Substitutions in a minibinder against Helicobacter pylori ketol-acid reductoisomerase

The target was the N-terminal Rossmann domain of ketol-acid reductoisomerase (NADP(+)), or KARI, from Helicobacter pylori.

Target sequence: LPVYYDKDIDLGVIQSLQVGIIGYGAQGEAQALNLRDSKVKVRIGLYQGSLSVSKAKKEGFEVLGVKELVQQSDVIMALLPDELHKEVLEKEVIPFLKEGQIVGFAHGFSVHFNQVVLPKGVGAILVAPKGPGSALREEYLKNRGLYHLIAIEQESSKNNAKAVALSYAKAMGGGRMGVLKT

Starting binder sequence: NLAKFIFSFLIDILWDLLYLHSKLHFKTMDAIEAGEDPKKTARDMAAAKKLKSYLDILIDLASKYEDTGDMKYAKEFLKYAKKFSKLYNKATQ

A model of the two together, with the target as the first chain:
Amino acid sequence: LPVYYDKDIDLGVIQSLQVGIIGYGAQGEAQALNLRDSKVKVRIGLYQGSLSVSKAKKEGFEVLGVKELVQQSDVIMALLPDELHKEVLEKEVIPFLKEGQIVGFAHGFSVHFNQVVLPKGVGAILVAPKGPGSALREEYLKNRGLYHLIAIEQESSKNNAKAVALSYAKAMGGGRMGVLKT
Amino acid sequence: NLAKFIFSFLIDILWDLLYLHSKLHFKTMDAIEAGEDPKKTARDMAAAKKLKSYLDILIDLASKYEDTGDMKYAKEFLKYAKKFSKLYNKATQ
Repeated sequence: LPVYYDKDIDLGVIQSLQVGIIGYGAQGEAQALNLRDSKVKVRIGLYQGSLSVSKAKKEGFEVLGVKELVQQSDVIMALLPDELHKEVLEKEVIPFLKEGQIVGFAHGFSVHFNQVVLPKGVGAILVAPKGPGSALREEYLKNRGLYHLIAIEQESSKNNAKAVALSYAKAMGGGRMGVLKT
Repeated sequence: NLAKFIFSFLIDILWDLLYLHSKLHFKTMDAIEAGEDPKKTARDMAAAKKLKSYLDILIDLASKYEDTGDMKYAKEFLKYAKKFSKLYNKATQ
């Protein structure tokens, strides 16, 4: 397996793109904070009644509805509970995707790709930190990072999915410990 | 097919062992920074370094299995995964 470290990864790839995170639980919060501290442009997608809206806004993030987030992002990271994942993706994400975008997941890679079909020309990636969101954030702030696993299921017609997955993982601190590609 | 299934199984094991190593490594670094028992933290750091060396071997064996499909690499992988687990359990008791 290739293992990548900070020196092997171009952080500028993800920094040049607009990232949208759907969900603001422990993982979503940790990823958003790490990405922003790595100078990545990040917006949060939540439904209007979500209890997480006020927290995300207090932490300085722009919060959009899910559809609007998808339409304004180059890379969409879907960080929803598994039981909501298929419904939200099929109804609120997939219909609004355009060629060149990338959709990412943080866990359940084989399950999600077996359940959901993305349009041609839309990239599909896994970027999985090995640990809970609290550890992902805490280790980042200490200038450390968790191991990350990346995988590419589908290429984007415009963005290099491997380069984006690596750059995203570096922005979360993964290159400090090791980013494994499967 | 069977080769892909076996490789996926090795990766699942590797992924769990990476997590265990990171937990011991960071817990030990935190203990050193806090000025805790220096004999224990030295032993734990040495264990974390040895665990990392096993991970490097496991990564290499998983790659060789992926490239060749030869079961000898999967068998050797499992032997080193056992060595990792024994050392980890001893170090965390």

All structures and binding outcomes here were predicted computationally, and none came from an assay.

The first step made two substitutions in the binder's first helix, Y19->Q and F26->E. Y19 lay against target K130, and F26 against target E139, R144 and M177. The predicted interface was plausibly less stable than that of the starting design, which remained the reference. Q19 still reached K130, but E26 lost R144 and M177 and brought a negative charge close to target E138 and E139. Repulsion and lost aromatic packing were likely causes, although Q19 may have contributed.

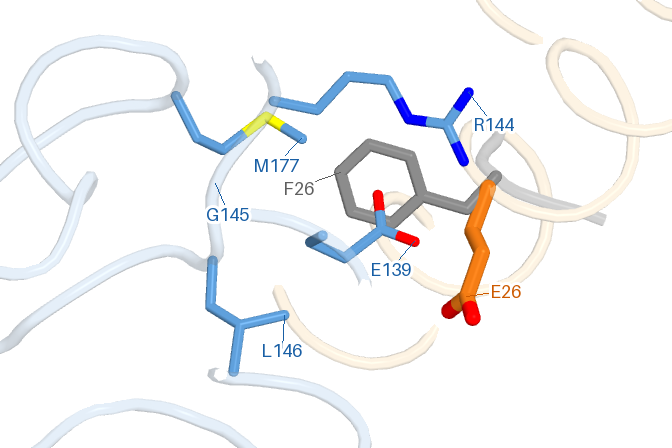
Binder F26->E beside target E139, R144 and M177, with the old side chain in gray, the new one in orange and target residues in blue. Dashes in these pictures mark polar contacts in a single prediction; the text goes by what most predictions agree on, which may be fewer bonds.

Next came L55->I and S63->L in the second helix. Binder L55 grazed target Y147, while S63 hydrogen-bonded to the backbone of target L1. The prediction was that the pair may leave the binder far less potent at binding than the reference. The variant could not be placed on the target with confidence, so there were no new contacts to interpret, and neither substitution could be singled out.

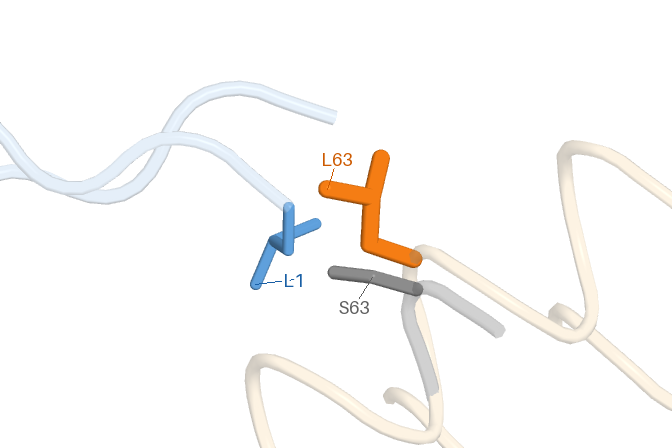
Binder S63->L, shown with target L1.

L18->Y changed a first-helix leucine that rested on target Y147 and L180. With it in place, predicted binding was weaker than for the reference. The tyrosine kept both partners, but binder I11 lost target L1 and binder I59 lost target V3. The larger, more rigid ring probably fitted poorly and shifted the neighboring packing.

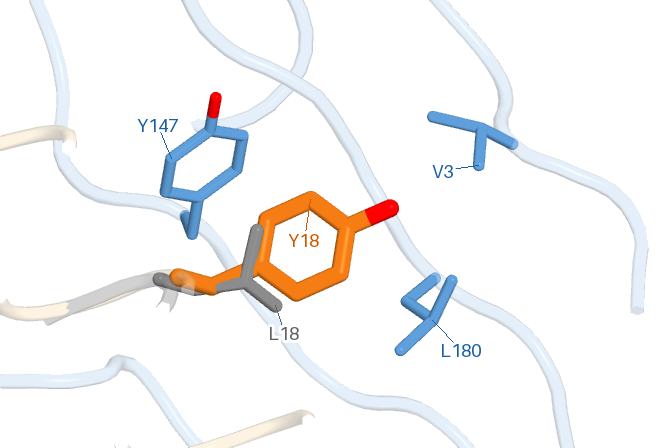
Binder L18->Y among target V3, Y147 and L180.

The following step combined L18->M, at that same contact with target Y147 and L180, with M29->Q, where the methionine leaned on target R144. The modelled interface was plausibly more stable, and this variant became the reference. M18 held both of the leucine's partners, and Q29 added a hydrogen bond to R144 while still lying against it, though binder I59 lost target V3. An amide can accept a hydrogen bond from arginine, and a flexible methionine can adapt to a hydrophobic surface, so either could have supplied the gain.

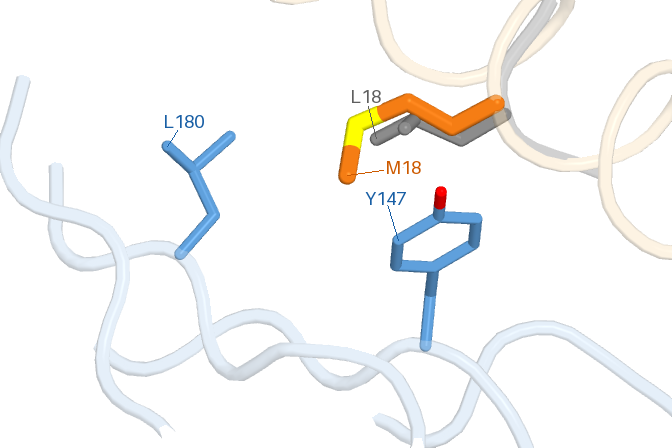
Binder L18->M next to target Y147 and L180.

Y19->E replaced the binder tyrosine lying along target K130. By the calculation, it may render the binder less potent at binding than the reference. E19 stayed against K130 and formed a salt bridge with it, and binder I59 regained target V3, so the contacts alone did not explain the loss. Perhaps the ion pair failed to repay the cost of removing water from the carboxylate.

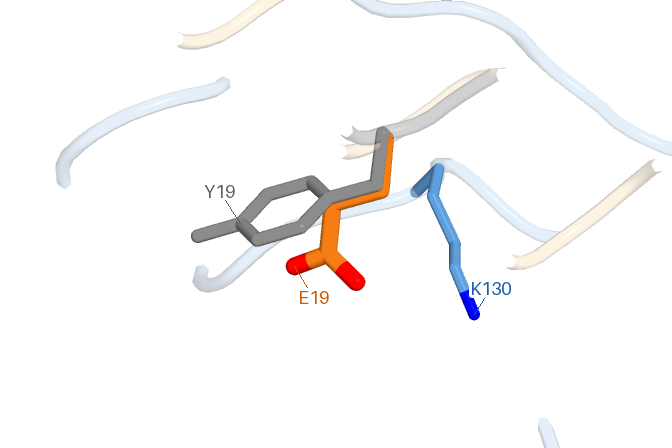
Binder Y19->E, shown with target K130.

M18->Y then exchanged the binder methionine on target Y147 and L180 for an aromatic residue. Predicted binding was far weaker than for the reference, and no reliable bound arrangement emerged. Tyrosine had now fared worse than both leucine and methionine, which suggested that this site had little room for a broad ring with a polar tip.

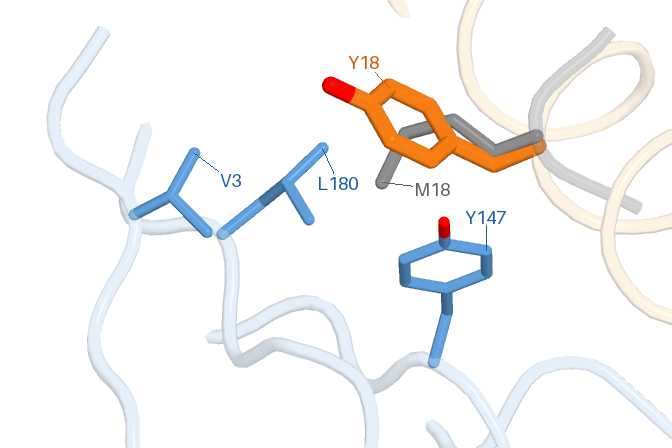
Binder M18->Y with target V3, Y147 and L180.

Y19->W and H21->L were made together. Binder Y19 contacted target K130, and H21 hydrogen-bonded to target Y147. The computed interface was plausibly much less stable than the reference's. W19 spread across target K130, G131 and P132, but L21 lost the hydrogen bond and only brushed Y147. Binder W15 and L55 gained contacts, whereas binder F7, S22 and F26 parted from target L1, Y147 and R144, respectively. Losing the histidine's bond may have unseated the helix, or the bulky tryptophan may have displaced it.

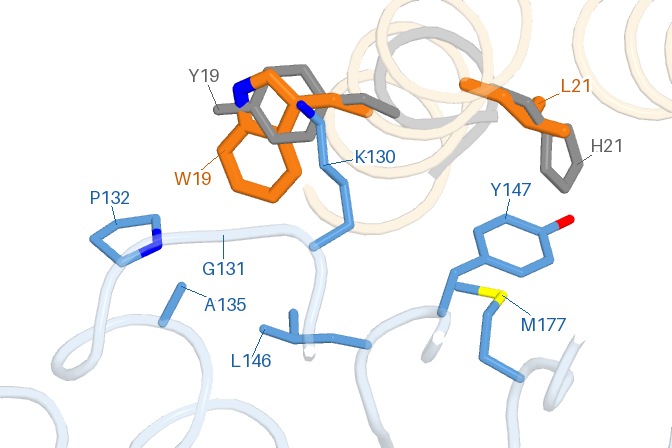
Binder Y19->W and H21->L, with target residues including K130, G131, P132 and Y147.

S53->E altered a second-helix serine that had no persistent contact with the target. The model suggested it may leave the binder about as potent at binding as the reference, and it was not carried forward. The glutamate found no lasting partner either, presumably because it lay too far from the target for its charge to matter.

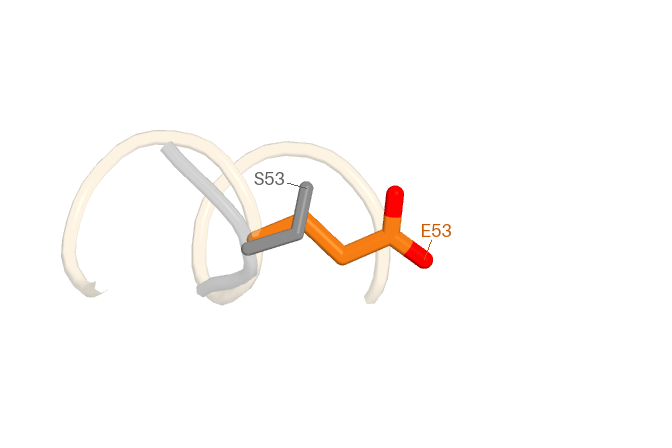
Binder S53->E, with no target residue near enough to be drawn.

H25->L changed a first-helix histidine that sat against target M177. With this substitution, binding was predicted to be stronger, and the variant became the reference. L25 touched the same methionine, so the gain probably came from the quality of the contact. Leucine is a natural match for a nonpolar thioether side chain and, unlike histidine, has no polar nitrogens to satisfy.

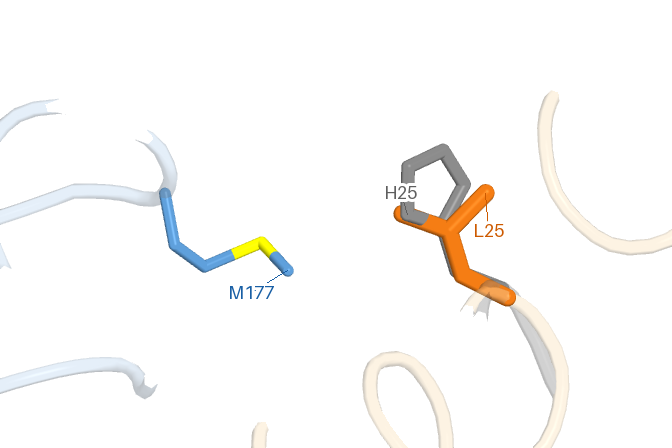
Binder H25->L beside target M177.

W15->G removed a large binder side chain that contacted target K130, Y147, H148 and L149. The predicted interface was plausibly more stable, and this design took over as the reference. G15 only skimmed K130 and L149, but the contacts around it rearranged. Binder Y19 gained target G131 and P132, and binder I11 moved from target L1 to T182. Meanwhile binder D16 lost its salt bridge to target K130, and binder F26 lost target L146. Glycine usually costs a helix some stability, so the gain suggested that the indole, for all its contacts, had kept the helix from settling against the target's K130 to P132 loop.

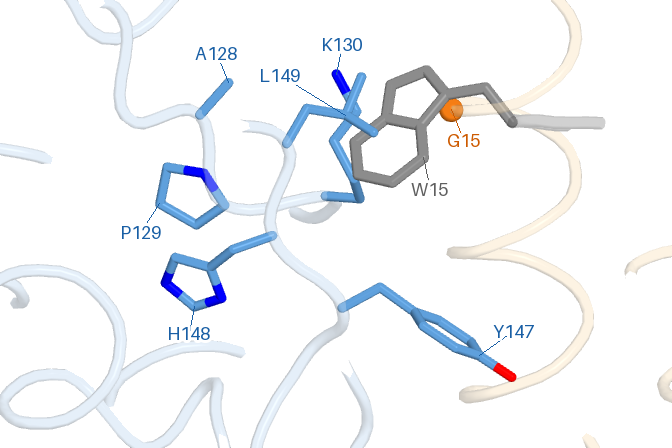
Binder W15->G amid target A128, P129, K130, Y147, H148 and L149.

The next step paired I11->K with M18->L. Binder I11 touched target T182, and M18 by now reached target K130, Y147, L149 and L180. In the prediction, the pair may leave binding potency about equal to that of the reference, which was retained. K11 kept T182, while L18 held only K130 and Y147. Binder Y19 picked up target A135, and target L1 traded binder F7 for packing with binder I59 and S63. These shifts may have offset one another, with leucine remaining workable at position 18.

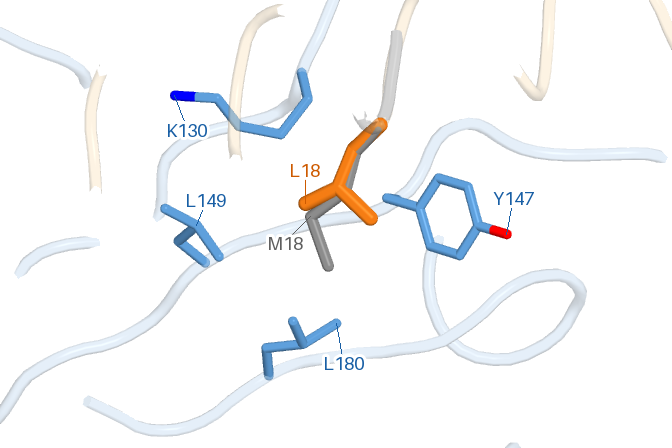
Binder M18->L with target K130, Y147, L149 and L180.

Y19->V shortened the binder residue covering target K130, G131 and P132. With valine there, computed binding was about the same as for the reference, so the tyrosine stayed. V19 touched only K130. In this background, a small nonpolar contact with the lysine apparently sufficed, and the ring's reach along the loop was dispensable.

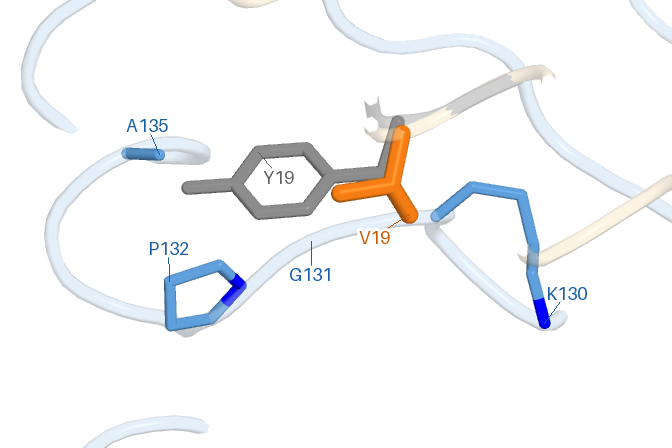
Binder Y19->V near target K130, G131, P132 and A135.

D16->Q and K49->N changed one residue on each of the binder's first two helices, neither in sustained contact with the target. The modelled interface was plausibly as stable as before, and the reference stood. Neither amide engaged the target. Since D16 had already lost its salt bridge to target K130, there was probably little left to give up.

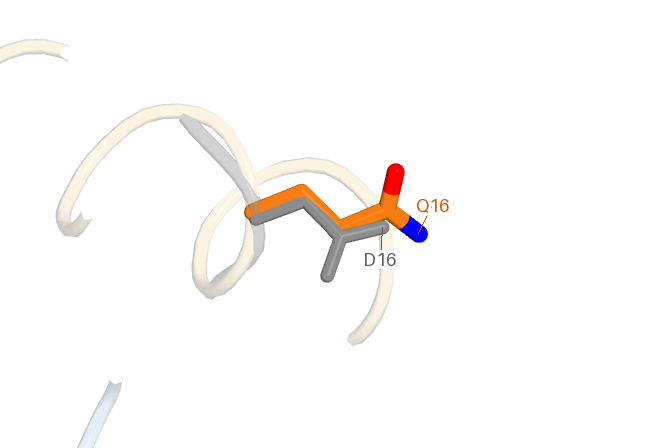
Binder D16->Q, with no target residue close enough to show.

F7->W was then combined with G15->E. Binder F7 rested on target L1, and G15 lay just within reach of target K130 and L149. The calculation indicated that these may make the binder less potent at binding than the reference. W7 kept L1, which binder I59 now also touched, and E15 contacted both K130 and L149, forming a salt bridge to the lysine. The added contacts did not account for the loss. Renewed bulk at position 15, or a charge beside hydrophobic L149, might have been responsible, but so might W7.

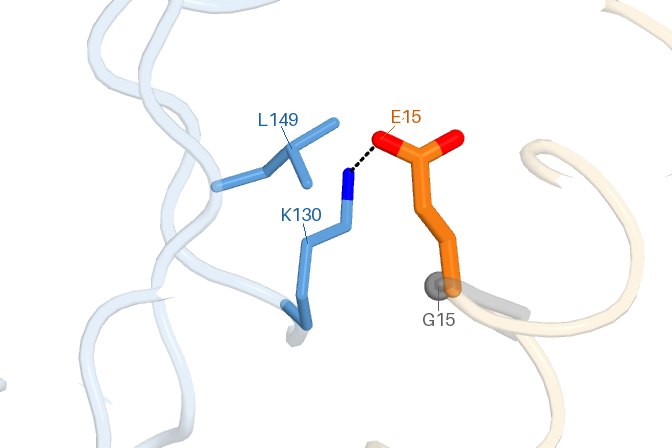
Binder G15->E beside target K130 and L149.

G15->S came with E66->W. Both original binder residues made only glancing contacts, G15 with target K130 and L149, and E66 with target L1. With the pair in place, expected binding was about the same as for the reference, and neither was kept. S15 lay against K130 and hydrogen-bonded to it, while W66 had no consistent partner. Binder I59 gained target L1, and binder M18 lost target L180. Serine seemed small enough to fit, though its hydrogen bond brought no evident net benefit.

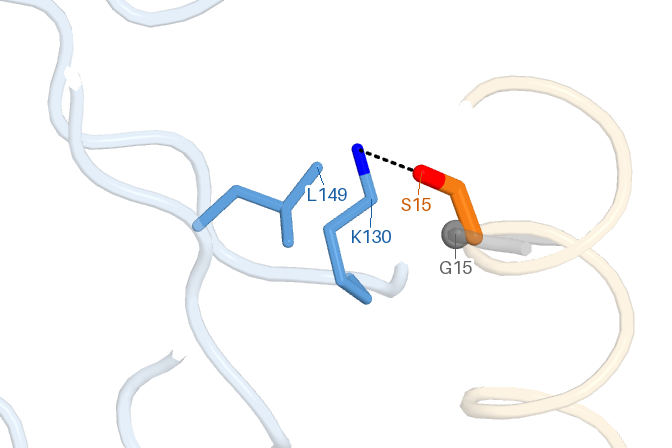
Binder G15->S, shown with target K130 and L149.

S63->I replaced the binder serine that hydrogen-bonded to the backbone of target L1. The predicted interface was plausibly as stable as before, leaving the reference unchanged. Binder I63 and I59 now packed against L1 as F7 let go of it, and binder Y19 gained target A135 and L146. Nonpolar packing may have compensated for the hydrogen bond. This also made the loss of that bond alone an unlikely explanation for the earlier result with L55->I and S63->L.

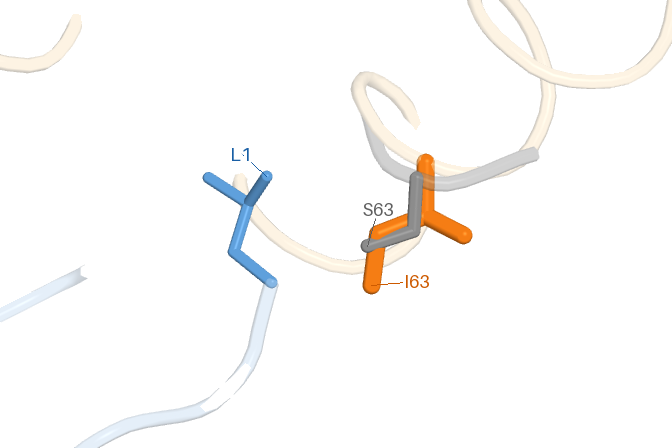
Binder S63->I next to target L1.

The best design overall carried W15->G, L18->M, H25->L and M29->Q. It was predicted to bind far better than the starting design, and its interface was modelled with confidence.

Final binder sequence: NLAKFIFSFLIDILGDLMYLHSKLLFKTQDAIEAGEDPKKTARDMAAAKKLKSYLDILIDLASKYEDTGDMKYAKEFLKYAKKFSKLYNKATQ

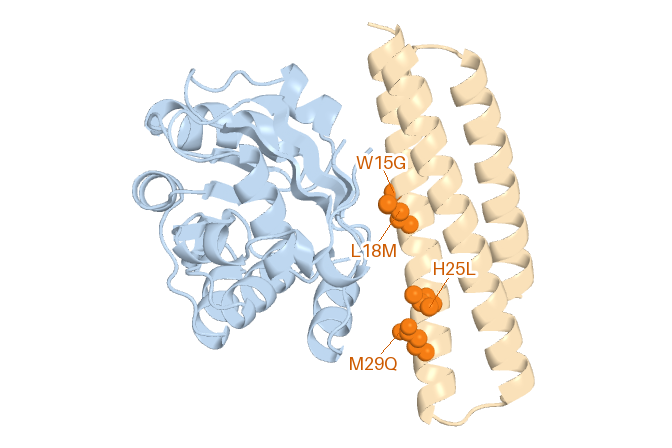
The whole final complex, with the target in pale blue, the binder in pale orange and the side chains that differ from the start as orange spheres.

For this target, the predictions favored a binder whose first helix carried most of the interface across a surface made largely of loops. Target Y147 was central, met by binder M18, S22 and L55 and by a hydrogen bond from H21, which looked worth preserving although it was never changed alone. Binder position 18 suited methionine or leucine, position 15 a very small residue such as glycine or serine, and position 25 a leucine against target M177. At position 19, tyrosine or valine served against target K130.

Further along, the favored design kept aromatic F26 against target E139, R144, G145 and M177, with binder Q29 hydrogen-bonding to R144 and binder D30 pairing with target K142 and R144. Binder F7, I11, I59 and S63 made contacts near the ends of the target chain, and positions 11 and 63 tolerated quite different side chains. The predictions argued against tryptophan at 15, tyrosine at 18 and glutamate at 19. Less certainly, because the evidence came from paired substitutions, they also disfavored glutamate at 15 or 26, W19 with L21, and I55 with L63. Well-fitted, uncharged side chains fared better than added bulk or new salt bridges to target K130.